Q: The target is a PRC-barrel domain-containing protein from Nitrososphaerota: MDWKEISNSKKVVRASDQRLCGNVFAEYNENIIVIQGVEIKSREYMIPKSKVDHYDGKEVYLSIPYDKLSEFDF

The starting nanobody is: QVQLQESGGGTVQPGGSLKLSCSAAPEPGVSIRAMGWFRQAPGQEREFVAGIKWRTDKTYYADSVKGRFTISRDNAMNAVYLQMNSVKAEDTAVYYCAANVNFNIPFFRELYDYWGQGTQVTVSS

Co-folded model of the target and the binder:
């Protein structure tokens, strides 16, 4: 998985239930930073790479459901 | 625009303590999202030390300082502090205060728009 390409291209992230989580902003250690929304109103999540299910060449899919995103607030 | 001023640097013996202060003066209408401390030793890049999210007061530390350094802020002032305990020779650096007004992500140097001039900390036996 090419995390440099994914983060540079700000690829879309979806939860396991396919709901929109935001965009990959950057890598940080063994995590990805996902930003949902625009700057001032944004939410920021630190998602362990181990919670990424797959990347289909367009979008990143998590192994966690949308309702659990708040557990990854940082 | 945010004006930042560090103070409190100096020389301290290994195992000693020092407290750094940073005052922030944002222009009207400018809201700080995060503030942080970074440090730079000669020949090195500026590295993250500690950061604090302004709205929630959540704190973040580089692994090299966890358990030894504490970032805090004054709720009445736009001020942030770095309590340095159990200091080591490797802590010798210029320490910079920084403010992020666009992103609530306290550990990425590239996101900080405003920087102080720095204060020298020297750990000397």
């Amino acid at each position: 998985m090419d995390w440099k390409e994914i983060s540079n291209s700000k690829k879309v992230v979806r939860a396991s239930d396919q709901r929109l989580c935001g965009n990959v902003f950057a890598e940080y250690n063994e995590n990805i930073i996902v930003i949902q929304g625009v700057e001032i109103k944004s939410r920021e999540y630190m998602i362990p790479k181990s919670k990424v299910d797959h990347y289909d060449g367009k979008e990143v899919y998590l192994s966690i459901p949308y309702d659990k995103l708040s557990e990854f607030d940082f | 625009q945010v004006q930042l001023q560090e103070s409190g640097g100096g020389t301290v013996q290994p195992g000693g303590s020092l407290k750094l202060s940073c005052s922030a003066a944002p222009e009207p209408g400018v809201s700080i999202r995060a503030m942080g401390w970074f440090r730079q030793a000669p020949g090195q890049e500026r590295e993250f030390v500690a950061g604090i999210k302004w709205r929630t007061d959540k704190t973040y530390y580089a692994d090299s300082v966890k358990g030894r350094f504490t970032i805090s802020r004054d709720n009445a002032m736009n001020a942030v502090y770095l309590q340095m305990n159990s200091v080591k020779a490797e802590d010798t650096a210029v320490y910079y205060c920084a403010a992020n007004v666009n992103f609530n992500i306290p550990f990425f140097r590239e996101l900080y728009d405003y920087w102080g001039q720095g204060t020298q900390v020297t750990v000397s036996s």

What is the site like?

A: Numbering each chain sequentially, without an antibody scheme, the target's strands offer hydrophobic Phe25, Tyr28, Ile33, Ile35 and Met46 alongside Glu44. A loop carries Glu39 to Ser42, and the chain ends in Asp73 and Phe74. The starting nanobody has no reliable placement. Each effect reflects how a model rates the interface, so structures and outcomes are computed, not measured.

Q: What do p.Thr56Ser in CDR2 and p.Phe103Tyr in CDR3 do?

A: Predicted binding is about unchanged. Removing a methyl and adding a hydroxyl leave the placement uncertain. The start remains the parent sequence, which changes only when a candidate improves on it.

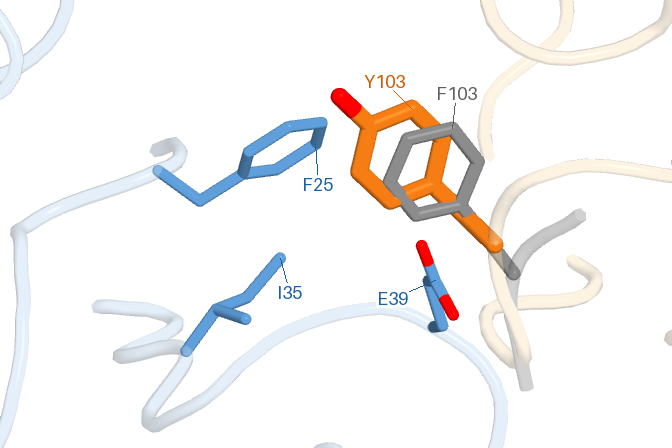
Binder p.Phe103Tyr, old side chain gray and new orange, with target Phe25, Ile35 and Glu39 in blue. Dashes in these pictures mark polar contacts in a single prediction; a bond that most other predictions lack is treated as absent in the text.

Q: And p.Asn102Asp with p.Ile105Leu, in CDR3?

A: They are predicted to diminish binding. One adds charge and the other moves a branch, but no dependable pose exists to explain the result.

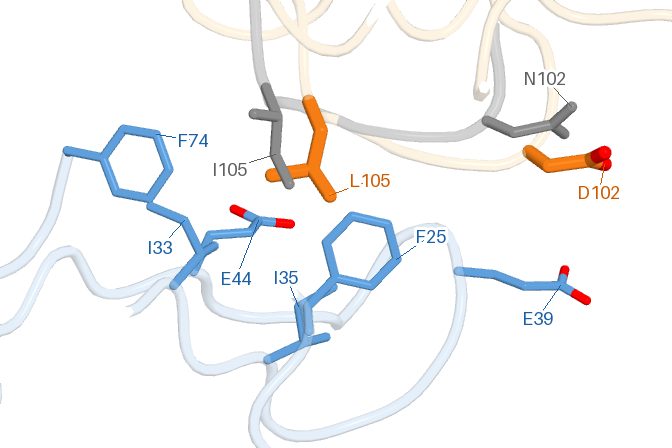
Mutations p.Asn102Asp and p.Ile105Leu with target Ile35, Glu39 and Glu44.

Q: Further along CDR3, what about p.Phe107Val and p.Phe108Trp?

A: This candidate is also predicted to diminish binding. One ring disappears and another grows, with the placement still unresolved.

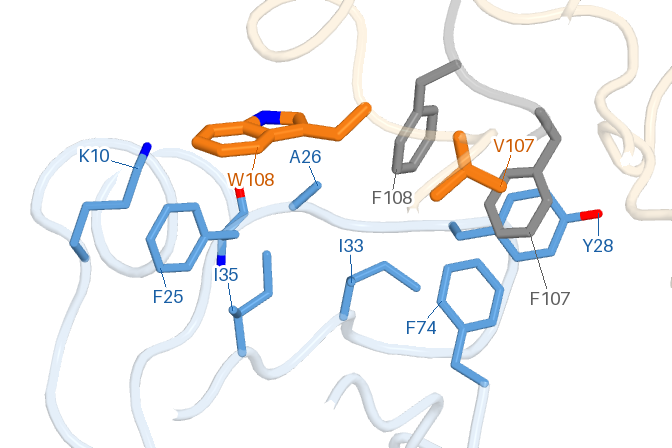
Mutations p.Phe107Val and p.Phe108Trp with target Phe25, Tyr28 and Ile33.

Q: Suppose CDR2's p.Lys53Ser joins p.Thr56Ser and p.Phe103Tyr?

A: The trio is predicted to boost binding greatly and becomes the parent sequence. A clear pose emerges: Ser53 rests against target Phe74, Ser56 hydrogen-bonds to that residue's backbone, and Tyr103 lies against target Ile35 and Glu44. The other two mutations made little difference earlier, so p.Lys53Ser is decisive in this background, perhaps because a long lysine crowds the target's tail.

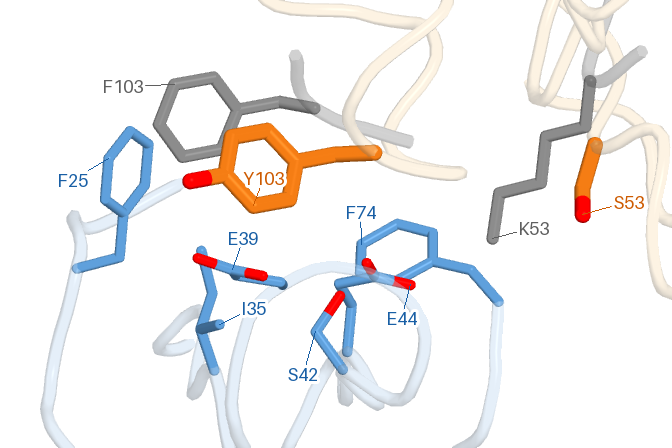
Mutations p.Lys53Ser and p.Phe103Tyr with target Ile35, Glu44 and Phe74.

Q: How do p.Ser56Tyr and p.Phe107Ala fare?

A: They are predicted to diminish binding sharply, and the pose becomes uncertain. Phe107 had covered target Tyr28, Ile33, Met46 and Phe74. Alanine probably cannot fill that space, while tyrosine may be too bulky for serine's backbone bond.

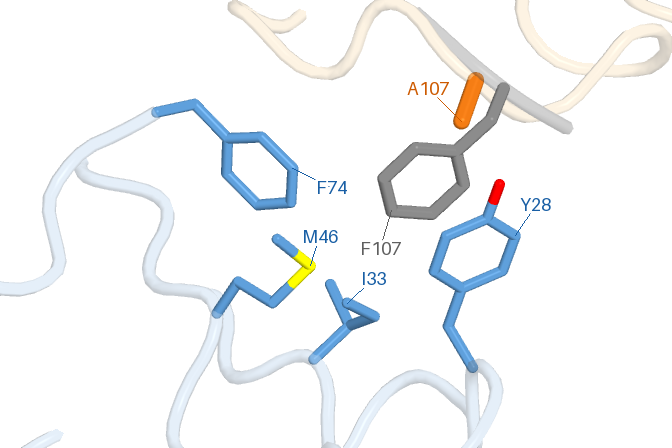
Mutation p.Phe107Ala with target Tyr28, Ile33, Met46 and Phe74.

Q: What about p.Lys58Phe in CDR2, with p.Tyr103Leu and p.Phe108Trp?

A: Binding is predicted to diminish. Position 58 trades a hydrogen bond to target Asp73's backbone for packing against Met46 and Phe74, and binder Arg55 switches its salt bridge from target Asp73 to Glu44. Leu103 and Trp108 retain their predecessors' partners, so a disturbed CDR2 is one possible cause.

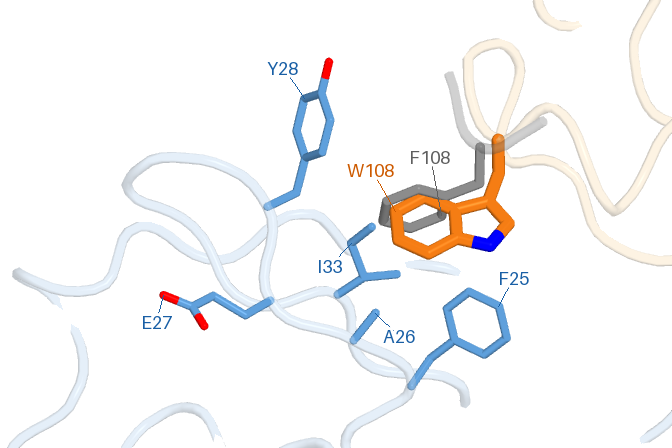
Mutation p.Phe108Trp with target Phe25, Ala26, Tyr28 and Ile33.

Q: And CDR3's p.Pro106Val with p.Arg109Glu?

A: This pair is predicted to boost binding and is carried forward. Val106 only grazes target Phe74, where proline packed, and position 109 has no lasting contact either way. Elsewhere, Lys58 gains a bond to target Glu71's backbone and Ile105 reaches target Phe25, while Phe107 leaves target Ile33. The loop may settle differently, though the mutated residues' own contacts don't explain the gain.

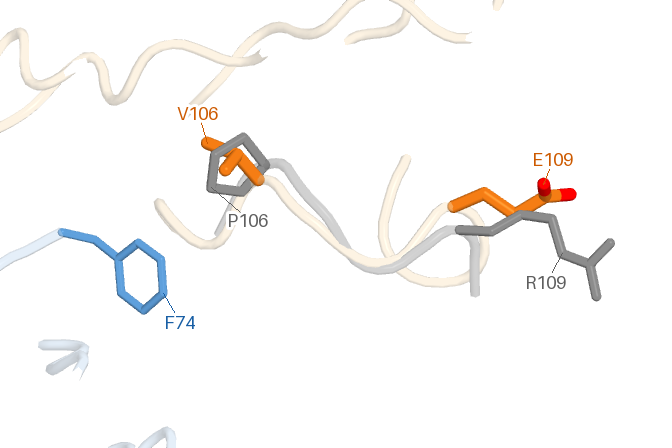
Mutations p.Pro106Val and p.Arg109Glu with target Phe74.

Q: What follows from p.Asn104Pro and p.Phe108Ser?

A: Predicted binding diminishes steeply, leaving no trustworthy pose. Asn104 had bonded to target Glu44 through both backbone and side chain, and proline cannot donate such bonds. Serine also removes the ring that met target Phe25, Ala26, Tyr28 and Ile33. Either loss could matter.

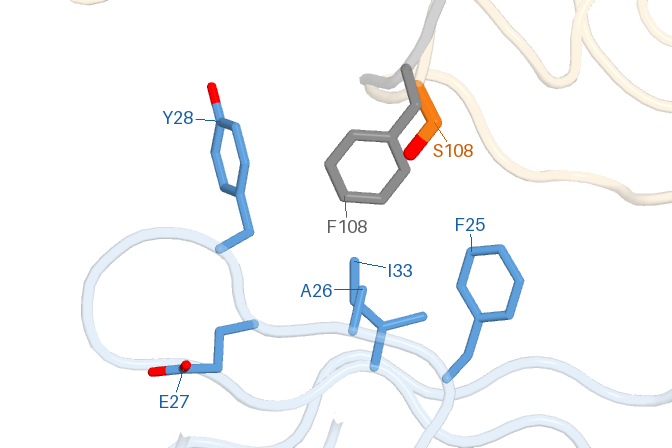
Mutation p.Phe108Ser, laid onto the parent sequence's pose, with target Phe25, Tyr28 and Ile33.

Q: How about p.Arg55Lys with p.Phe107Tyr?

A: They are predicted to diminish binding. Tyr107 keeps the same partners. Arg55 had bonded to target Ser42's backbone; lysine instead pairs with target Asp73 but approaches positive Arg43. Binder Arg33 and Asn104 lose hydrogen bonds to target Ser42 and Glu44, suggesting a weakened polar network.

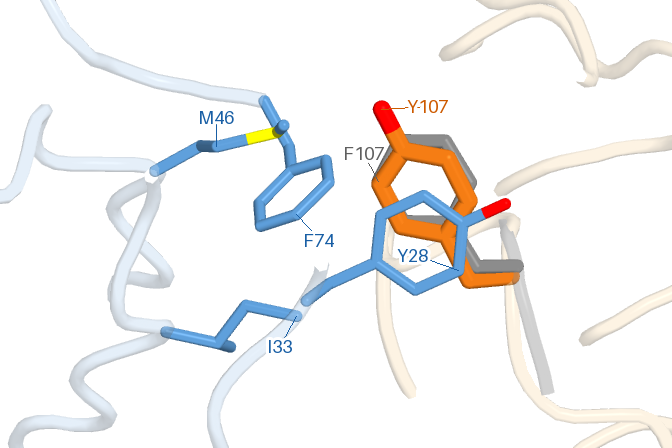
Mutation p.Phe107Tyr with target Tyr28, Met46 and Phe74.

Q: And p.Asp57Gly in CDR2 with p.Asn102Ser?

A: Predicted binding holds about level, so neither is kept. Position 57 makes no steady contact before or after. Ser102 still touches target Glu39 and adds hydrogen bonds to it and Ile40's backbone, without evident net benefit.

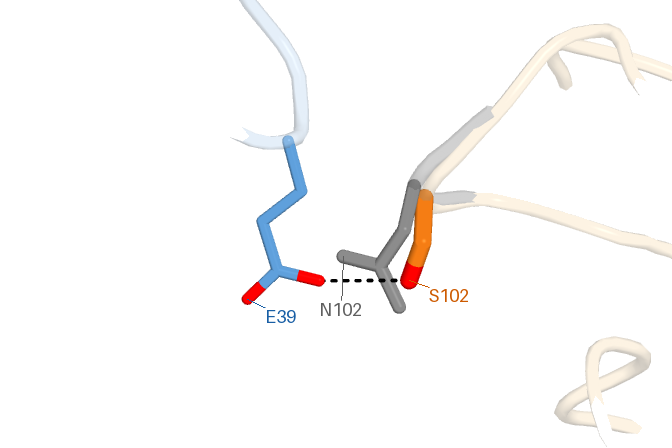
Mutation p.Asn102Ser with target Glu39.

Q: What of p.Arg55Gln, p.Asn104Leu and p.Phe107Leu?

A: Together they are predicted to diminish binding greatly. Gln55 abandons target Ser42 and Arg43, Leu104 keeps the backbone bond to target Glu44 but loses the side-chain one, and Leu107 exchanges target Met46 for Ile33. Binder Arg33 and Tyr103 also release target Ser42, so the hold on that loop probably loosens.

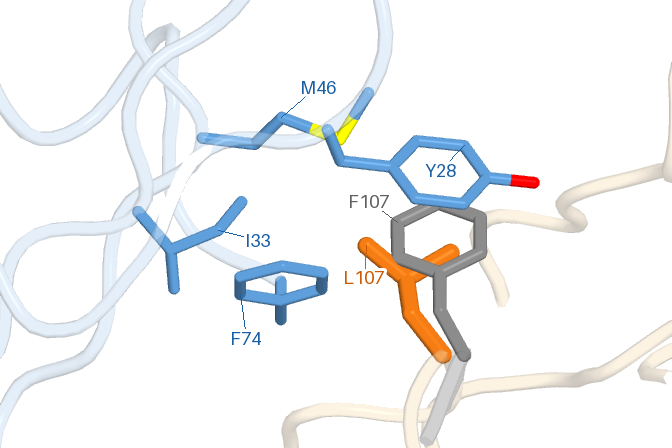
Mutation p.Phe107Leu with target Tyr28, Ile33, Met46 and Phe74.

Q: What if p.Asn102Ser accompanies p.Ile105Leu?

A: Binding is predicted to diminish. Ser102 makes the same added bonds, but Leu105 loses isoleucine's contacts with target Ile33 and Ile35. Isoleucine, which branches nearer the backbone, may fit these strands better.

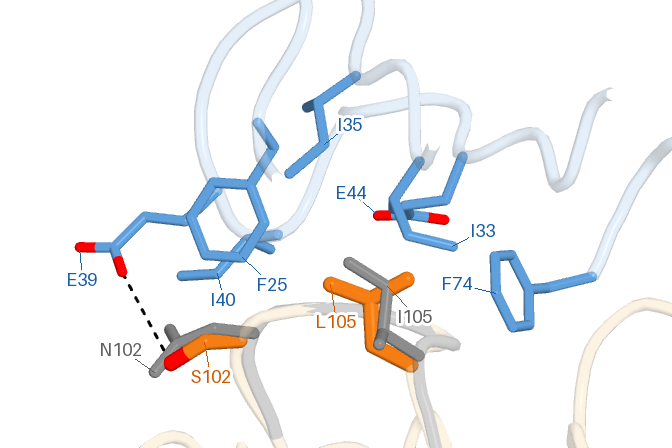
Mutations p.Asn102Ser and p.Ile105Leu with target Ile33, Ile35 and Glu39.

Q: How do p.Lys58Tyr and p.Asn104His compare?

A: They are predicted to diminish binding markedly. His104 preserves the bonds to target Glu44, whereas Tyr58 leans on target Phe74 instead of bonding to the backbone of Glu71 and Asp73. Lysine's amine plausibly suits those carbonyls better than a ring does, although neighboring contacts shift too.

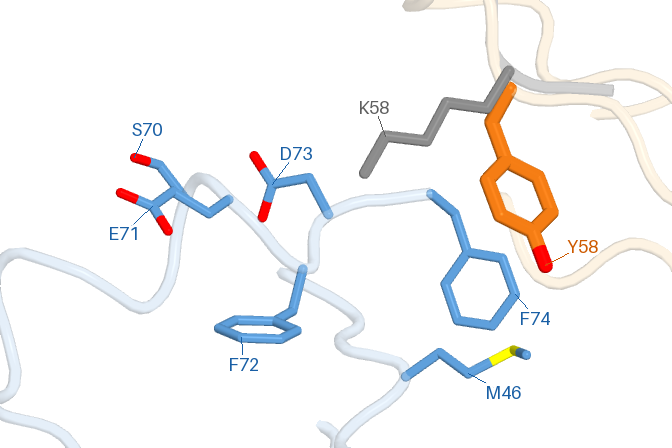
Mutation p.Lys58Tyr with target Glu71, Asp73 and Phe74.

Q: And p.Ser53Gly, p.Ser56Ala and p.Asn102Val?

A: This candidate is predicted to diminish binding severely. Both serine hydroxyls had bonded to target Phe74's backbone. Gly53 loses contact, and Ala56 bonds only through its main chain. Val102 stays against target Glu39 and adds a backbone bond to Ile40, so the missing hydroxyls are plausible causes.

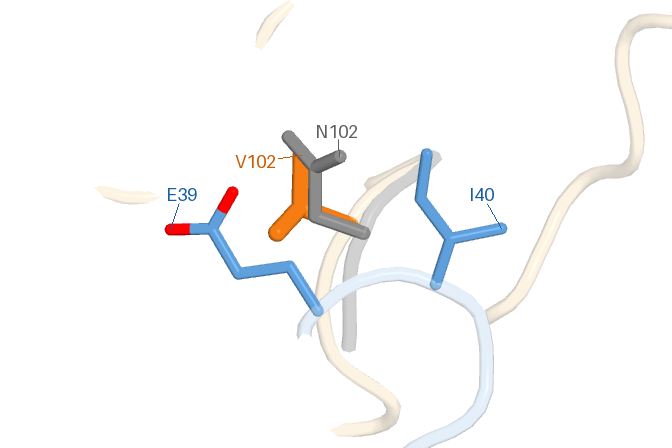
Mutation p.Asn102Val with target Glu39 and Ile40.

Q: What about CDR1's p.Val30Ile with p.Asn102Ser?

A: The pair is predicted to boost binding, and both enter the parent sequence. Ser102 keeps contact with target Glu39 and adds a backbone bond to Ile40. Neither residue at 30 steadily touches the target. Since earlier candidates with Ser102 brought no gain, Ile30 may help indirectly, but neither mutation is isolated.

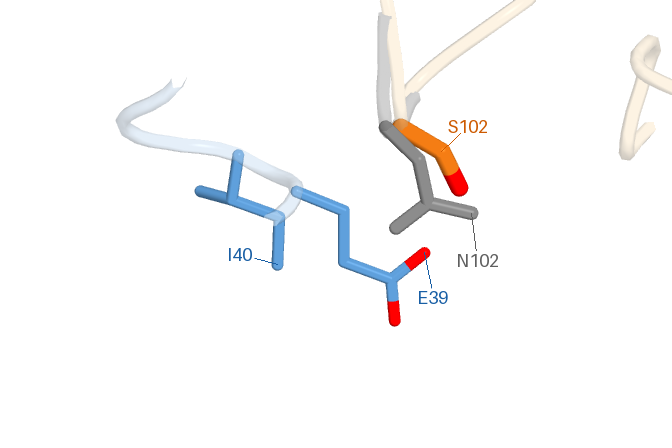
Mutation p.Asn102Ser with target Glu39 and Ile40.

Q: What happens with p.Tyr103Gln and p.Phe108Leu?

A: Predicted binding diminishes greatly, and the placement is unclear. Tyr103 had spanned target Ile35, Glu39, Ser42 and Glu44, while Phe108 covered the patch around target Phe25. The replacements probably lack the breadth of those rings.

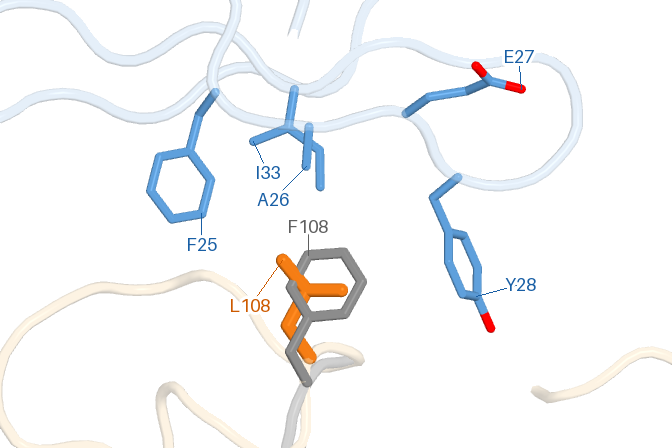
Mutation p.Phe108Leu with target Phe25, Ala26, Tyr28 and Ile33.

Q: And p.Ser102Asp with p.Ile105Leu?

A: These are predicted to diminish binding sharply. Asp102 loses the backbone bond to target Ile40 and puts negative charge beside Glu39, a likely repulsion. Leu105 also loses target Ile35.

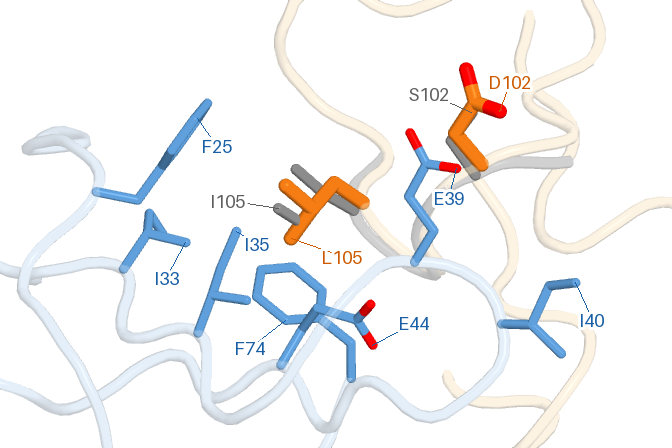
Mutations p.Ser102Asp and p.Ile105Leu with target Ile35, Glu39 and Ile40.

Q: What do p.Asn104Tyr, p.Ile105Leu and p.Phe108Leu do?

A: They are predicted to diminish binding greatly. Tyr104 retains the backbone bond to target Glu44, but both leucines lose target Phe25 and Ile33, and Leu108 touches only target Ala26. Binder Arg33 also loses its bonds to target Ile40 and Ser42. Both packing and polar losses probably contribute.

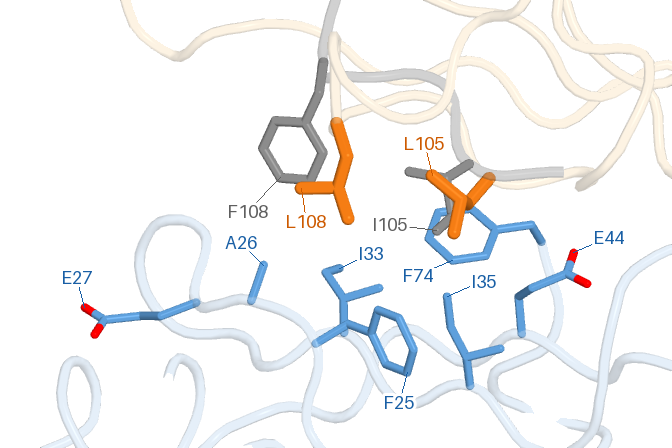
Mutations p.Ile105Leu and p.Phe108Leu with target Phe25, Ala26 and Ile33.

Q: Which candidate is best overall?

A: The one combining p.Val30Ile, p.Lys53Ser, p.Thr56Ser, p.Asn102Ser, p.Phe103Tyr, p.Pro106Val and p.Arg109Glu, which has a confident interface and is predicted to bind far better than the start: QVQLQESGGGTVQPGGSLKLSCSAAPEPGISIRAMGWFRQAPGQEREFVAGISWRSDKTYYADSVKGRFTISRDNAMNAVYLQMNSVKAEDTAVYYCAANVSYNIVFFEELYDYWGQGTQVTVSS

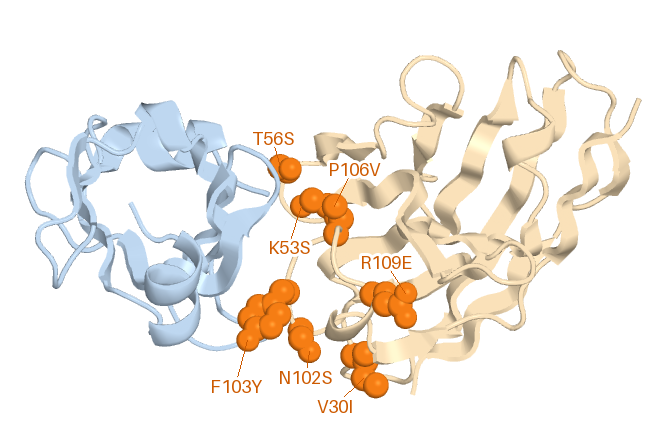
The whole complex, target pale blue and binder pale orange, with side chains differing from the start as orange spheres.

Q: What does this target want from a binder?

A: The predictions favor broad hydrophobic coverage of the target's strands: Tyr103 against target Ile35 and Glu44, Ile105 against Phe25, Ile33 and Ile35, Phe107 against Tyr28 and Met46, and Phe108 against Phe25 and Tyr28.

Around that core, they favor hydrogen bonds. The binder's small Ser53 and Ser56, with Lys58, hold the backbone of the target's tail, and Arg55 pairs with target Asp73. Binder Arg33, neutral Ser102 and Asn104 engage the target from Glu39 to Glu44.

They argue against lysine at binder position 53, rings at 58, negative charge at 102, leucine at 105 and shrinking the CDR3 aromatics. Because the mutations come in groups, most of these individual preferences remain inferences.